Designing a minibinder against a Bacillales DNA-binding protein

A tryptophan in a loop, with an aspartate and an arginine close by, marks this site on the target, a DNA-binding protein from Bacillales.

Target sequence: MANGTIIIPGMGDQTDADKISRALHDTWGIRSAEVALDRKEAVVAYDELAASMRDFQQAVLDLGFEIKTGDGESIESFHDWHLEDK

Starting binder, 78 residues: SSVERLRYFVAYGMERYEETGDDREIAKKFYRSLKRRGYDADEAERFIEENRPYLLDSPAGRVLLSAIEQYIAAKRAQ

This is the structural model for those sequences.
């Protein structure tokens, strides 16, 4: 089991937090997700054999939010074309 | 190997099914994850051939097996 933090500066209200929580919980490999609106962050616990932090970061990016890693590095849309499989 | 990775995918899904019991939700999320990872149809078929008795032995396994079979069929129809 592994965990990690996603910083989401654009999470502006509870509606945003709810969308992010749903997207994280819908991502294969998730065990739990804790979304904190006041801190603009999400902490995930996940099965590292079934997923990586990139999977959860992409789920948040797919909603249109900019993200940063726990060490402050910005991550923008990496794999927009991945959404084509729908 | 892809077969070993798929085994971890399935193991995760079986645990989640035991927590929720929601066939449609688990099947949809699993199928979507197979598509995102792009598993080869022949490798997926080999996985189910090797593991079919185990998968058929539980409600969770049967749901995931059906989703893999649908994935293989869709992949081969392309």
């Amino acid at each position: 089991m592994a965990n990690g933090t996603i910083i989401i500066p654009g999470m502006g209200d509870q509606t945003d937090a709810d969308k992010i929580s749903r997207a994280l919980h819908d991502t294969w490999g998730i065990r739990s997700a804790e979304v904190a609106l006041d801190r603009k962050e999400a902490v995930v616990a996940y099965d590292e054999l079934a997923a990586s932090m990139r999977d959860f970061q992409q789920a948040v990016l797919d909603l249109g939010f900019e993200i940063k890693t726990g060490d402050g590095e910005s991550i923008e849309s990496f794999h927009d074309w991945h959404l084509e499989d729908k | 190997s892809s077969v070993e990775r798929l085994r971890y995918f399935v193991a995760y899904g079986m645990e989640r099914y035991e927590e929720t019991g929601d066939d449609r939700e688990i099947a949809k999320k699993f199928y979507r994850s197979l598509k995102r990872r792009g598993y080869d149809a022949d490798e997926a078929e080999r996985f189910i051939e090797e593991n079919r008795p185990y998968l058929l032995d539980s409600p969770a396994g049967r749901v995931l097996l059906s989703a893999i079979e649908q994935y293989i069929a869709a992949k081969r129809a392309q």

That tryptophan, target W28, initially meets binder F9 and Y12 from helix 1 and K29, F30 and S33 from helix 2. Binder Y8 rests on target L49, while binder E15, K29 and R37 pair with target R31, D26 and D55, respectively.

Nothing was measured in a lab: structures and outcomes alike are computed. Each candidate is made from, and compared with, the best design so far, called the template. Residues belong to the binder unless marked as the target's.

1. The binder bearing F9D/F30A is predicted to underperform the template. Both phenylalanines lie against target W28, and F9 also reaches target A50. The candidate cannot be placed reliably, plausibly because a carboxylate and a methyl group are poor replacements for rings around an indole.

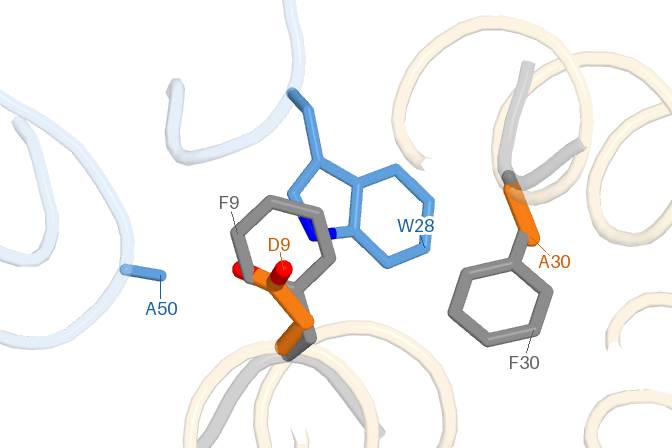
F9D/F30A beside target W28 and A50, with old side chains in gray, new ones in orange and target residues in blue. Here and below, any dashes link polar atoms that lie close in one sampled model; the text goes by what most predictions agree on, which may be fewer bonds.

2. Following Y8F/R16I, the target is expected to be bound better than by the template. In helix 1, F8 keeps the contact with target L49, I16 only grazes target I30 as R16 did, and Y12 gains contact with target R31. Shedding a hydroxyl beside leucine may help, as may removing a positive charge near target R31. Both substitutions enter the template.

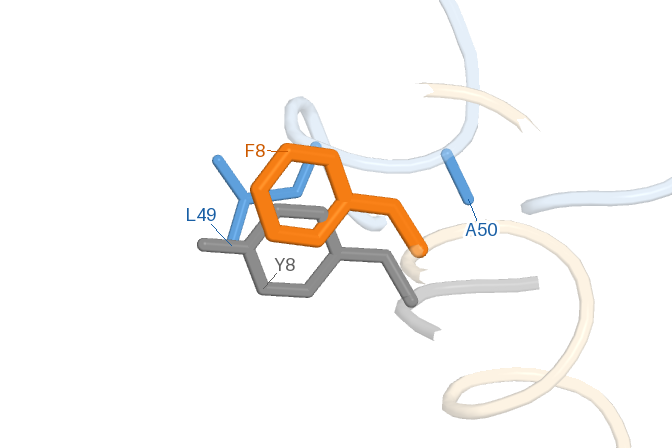
Y8F beside target L49 and A50.

3. The F8W/K29L/S33K variant's predicted engagement with the target fades sharply. In the template, F8 touches target L49, K29 and S33 flank target W28, and K29 pairs with target D26. No dependable pose emerges, but leucine cannot keep that salt bridge, and lysine at 33 may crowd the indole.

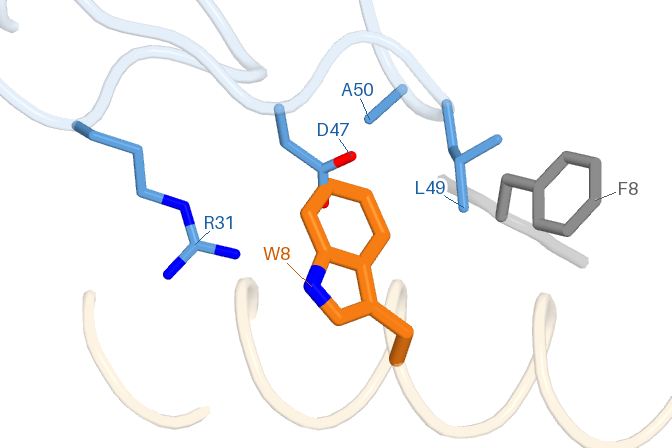
F8W laid onto the template's pose, near target R31, D47, L49 and A50.

4. Spanning helices 1 and 2, F9R/Y12F/K28R strengthens predicted binding. R9 preserves the backbone hydrogen bond to target W28 and the packing against target W28 and A50, and adds a hydrogen bond to the latter's backbone, while R37 loses its own. F12 covers the same surface as tyrosine without bonding to the backbone of target G29 and I30. R28 forms a salt bridge to target D26 that lysine lacked, and I16, I26 and L64 now meet target W28. Any of these changes could contribute, and all three substitutions are carried forward.

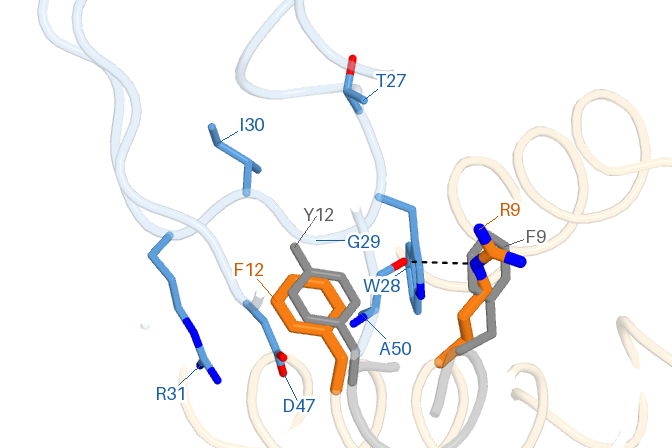
Y12F and F9R with target W28, G29, I30, R31, D47 and A50.

5. The binder bearing F12R/I26F/R36H is predicted to fall far short of the template. R12 pairs with target D47 but leaves the stretch from target W28 to R31 that phenylalanine covered. F26 still touches target W28, and H36 trades a salt bridge with target D62 for a hydrogen bond and nearby packing. The binder shifts, separating F8 from target L49 and E15 from target R31, which suggests that the new ion pair cannot replace the ring.

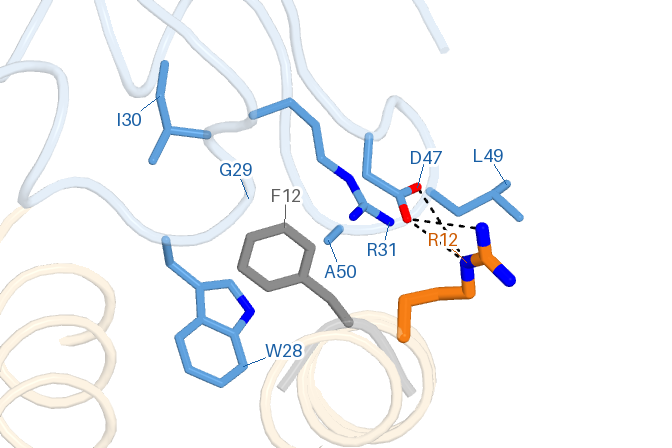
F12R among target W28, R31, D47, L49 and A50.

6. Following F8M/I26W, the target is expected to be bound less well. M8 still meets target L49 and W26 still meets target W28, but I16 and L64 lose their hold on that tryptophan. The larger ring at 26 may displace its neighbors.

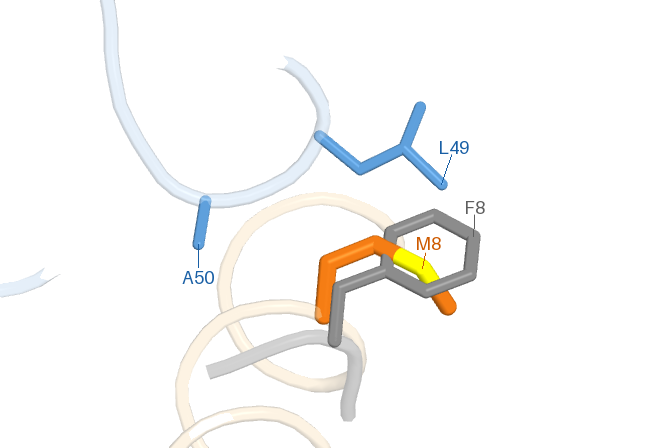
F8M next to target L49 and A50.

7. The F8L/F30A/R36M variant's modelled engagement drops steeply. Its placement is uncertain, but the substitutions remove the rings facing target L49 and W28, along with the charge that pairs with target D62. Losses in both packing and electrostatics are plausible.

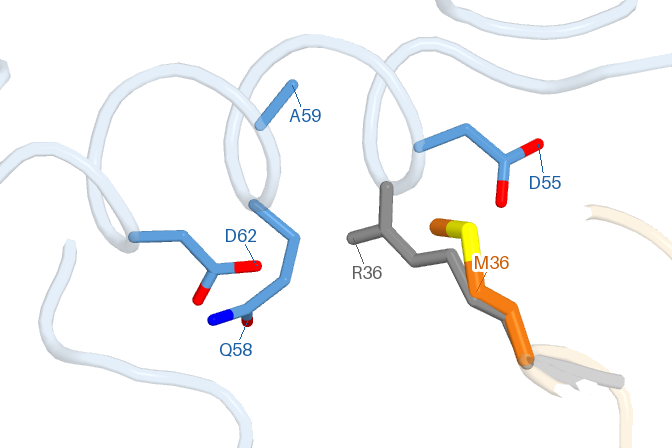
R36M overlaid on the template's pose, near target D55, Q58, A59 and D62.

8. Across the two contact helices, F12N/E15R/F30L greatly weakens predicted binding. With no reliable pose, the reasons are inferred: asparagine lacks the broad face that F12 lays on the target loop, R15 puts a positive charge where E15 paired with target R31, and leucine offers target W28 less surface than F30.

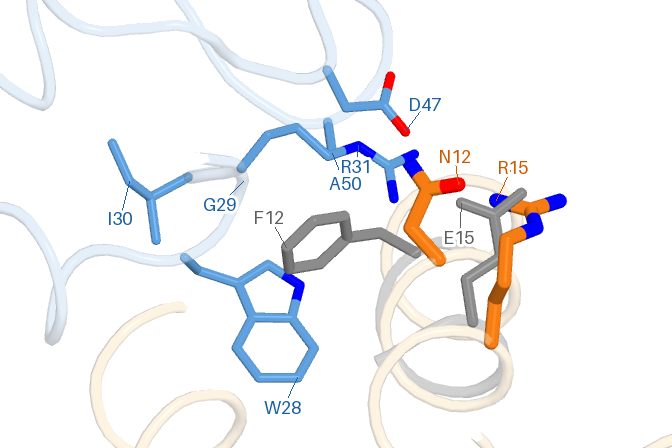
F12N and E15R superimposed on the template's pose, with target W28, I30, R31 and D47.

9. The binder bearing R5Y/G13W is predicted to underperform the template by a wide margin. In helix 1 of the template, R5 only brushes target L49 and G13 only brushes target W28. The candidate has no trustworthy placement, perhaps because glycine leaves room for the target's indole that a large side chain would fill.

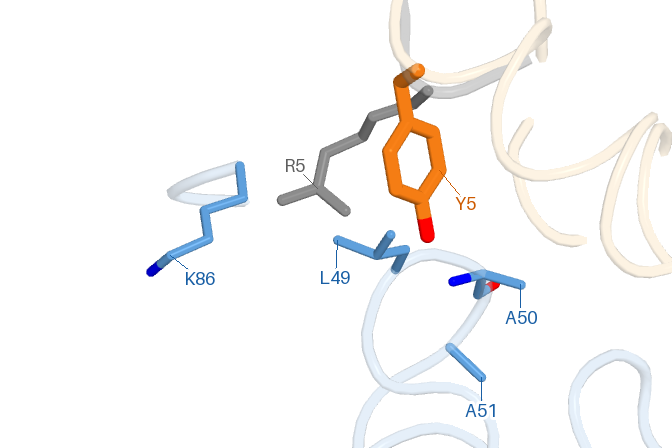
R5Y laid onto the template's pose, near target L49, A50, A51 and K86.

10. Following R5E/F12W/E15L, the target is expected to be bound far worse. Position 5 remains marginal, W12 loses the contacts F12 made with target I30 and R31, and L15 gives up the salt bridge to target R31. R9 gains a salt bridge to target D55, apparently too little to offset releasing the other side of the site.

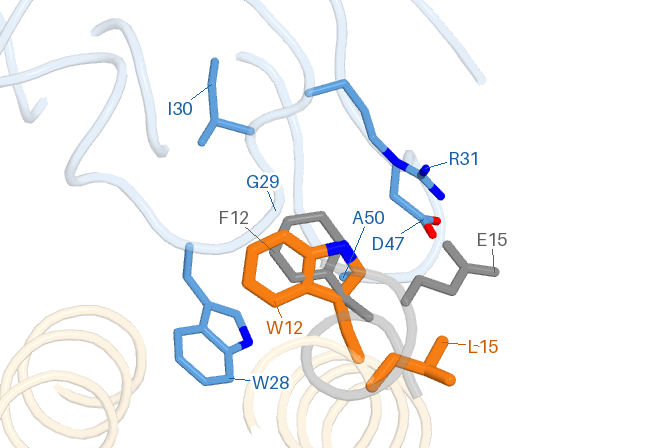
F12W and E15L with target W28, I30, R31 and D47.

11. The F12D/G13F variant's computed engagement fades severely. Its new contacts cannot be assigned with confidence. Aspartate replaces a well-packed ring with a negative charge near target D47, and phenylalanine at 13 may intrude on the space for target W28.

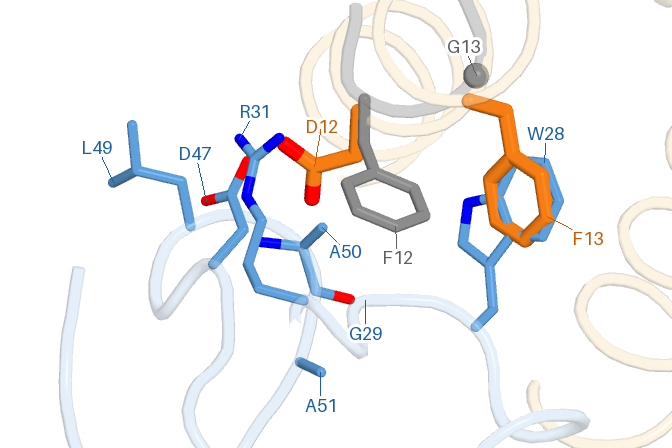
F12D/G13F overlaid on the template's pose, near target W28, G29, D47 and A50.

12. Though chemically mild, F12L/R28K greatly weakens predicted binding. Of the surface under F12, leucine reaches only target W28 and A50, and K28 fails to keep the salt bridge to target D26. The binder shifts, gaining contacts through R9 and R36 but parting E15 from target R31. Side-chain shape and reach seem to matter beyond hydrophobicity or charge.

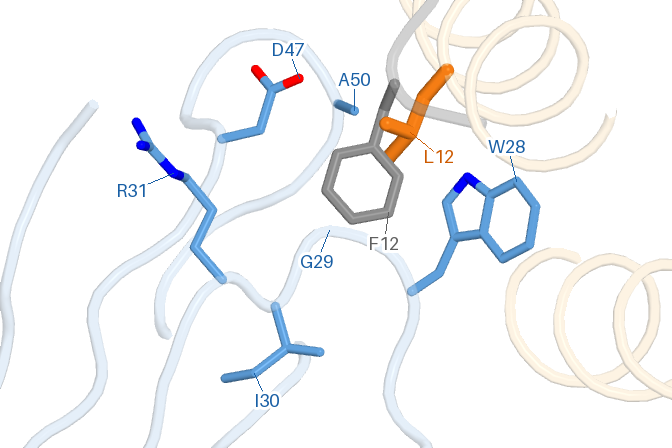
F12L with target W28, G29, I30, R31, D47 and A50.

13. The binder bearing R28L/K29Q/R37Y is predicted to perform far below the template. Positions 28 and 29 in helix 2 both lose their salt bridges to target D26, although Q29 hydrogen-bonds to it and still lies against target W28. Neither residue at 37 makes a lasting contact, so lost charge pairing is the likeliest cause.

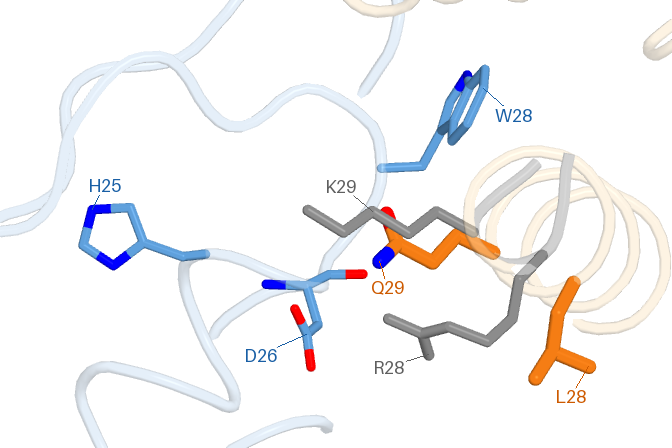
K29Q and R28L beside target H25, D26 and W28.

14. Following R5D/F30I, the target is expected to be bound more weakly. D5 loses the faint contact with target L49, and R9 no longer rests on target A50. I30 still touches target W28, but a branched aliphatic group may fit the indole less well than a ring.

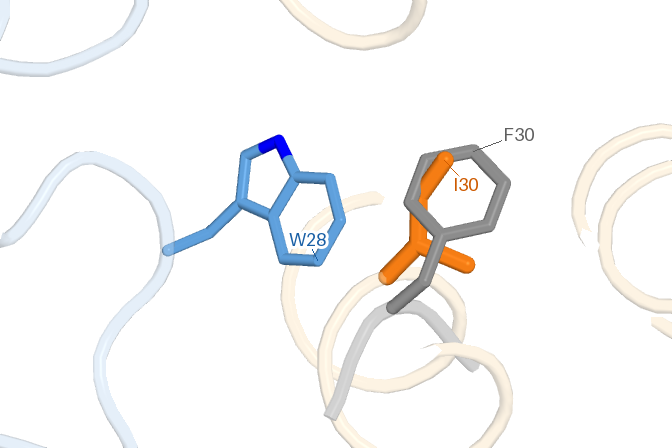
F30I against target W28.

15. The F8D/F12M/I16L variant's predicted engagement falls a long way. The original helix 1 residues cover target L49, the loop around target W28 and the indole itself. No convincing pose results, possibly because a charge now faces leucine and a flexible chain replaces the flat ring at 12.

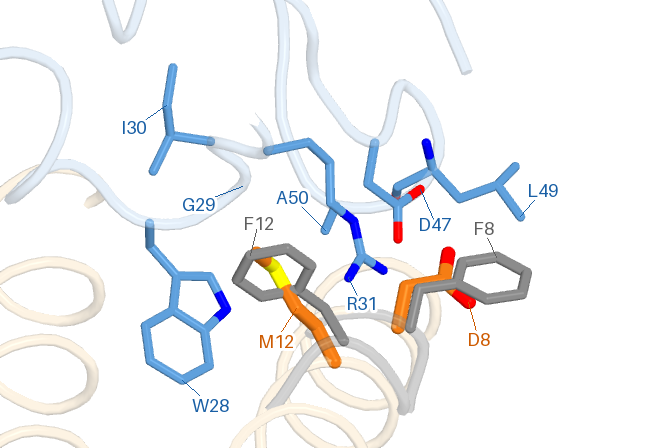
F12M and F8D superimposed on the template's pose, with target W28, R31, D47 and L49.

16. Near the start of helix 1, R5W/F8M weakens predicted binding. W5 finds no stable partner and M8 stays on target L49, while F12 loses target I30 and I16 loses target W28. Changes at this edge may loosen packing further along the helix.

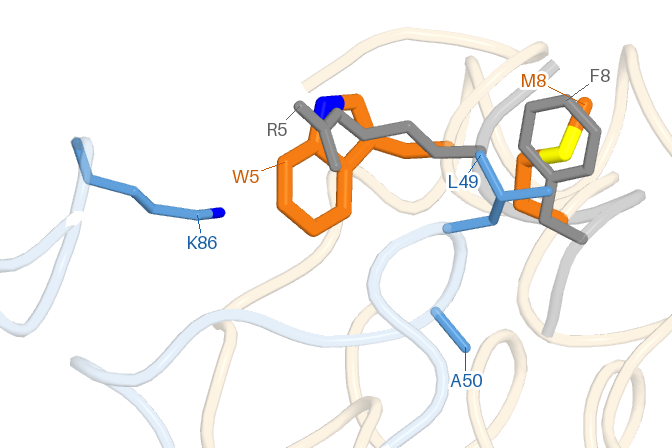
F8M and R5W near target L49, A50 and K86.

17. The binder bearing D23A/A27Q is predicted to outperform the template. Neither helix 2 position contacts the target consistently, before or after, and I16 comes away from target W28. The contacts do not explain the gain. Both substitutions are kept.

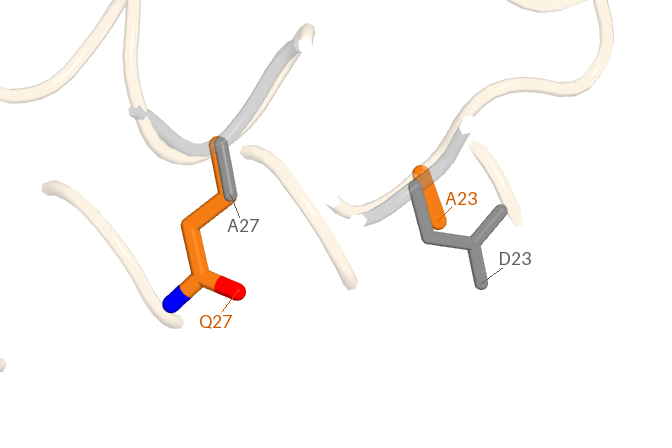
D23A/A27Q, with no target residue close enough to be drawn.

The best design overall is candidate 17, which carries Y8F/F9R/Y12F/R16I/D23A/A27Q/K28R. It is predicted to be far better than the starting binder, and its interface is modelled with confidence.

Final sequence: SSVERLRFRVAFGMEIYEETGDAREIQRKFYRSLKRRGYDADEAERFIEENRPYLLDSPAGRVLLSAIEQYIAAKRAQ

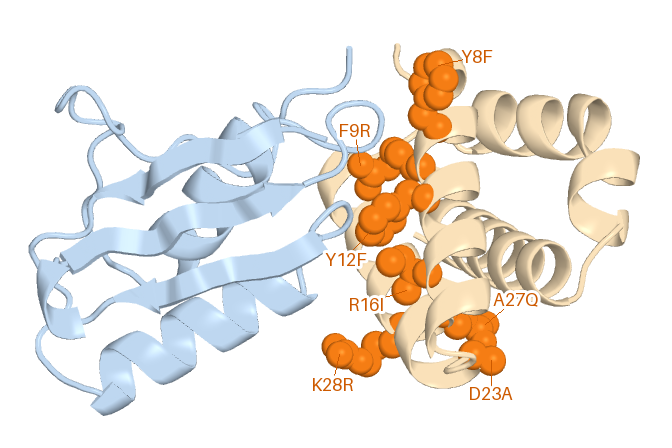
The final complex, with the target in pale blue, the binder in pale orange and side chains that differ from the start as orange spheres.

Every candidate combines substitutions, so preferences at single positions are inferences. The predictions favor a pocket around target W28, lined by R9, F12, I26, K29, F30, S33 and L64. Phenylalanine suits position 30, and also position 12, where it spans the target loop and reaches target D47 and A50 without needing tyrosine's hydroxyl. Position 9 accepts an arginine that both packs and hydrogen-bonds, and phenylalanine at 8 suits target L49.

Around this core, the predictions favor complementary charges: R28, K29 and R32 toward target D26, R36 toward target D62, R37 toward target D55, and E15 and E19 toward target R31. They disfavor designs with bulk at 13 or 33, aromatic rings at 26, smaller side chains at 30, acids at 8 or 9, tryptophan or non-aromatic residues at 12, or broken salt bridges to target D26 and R31.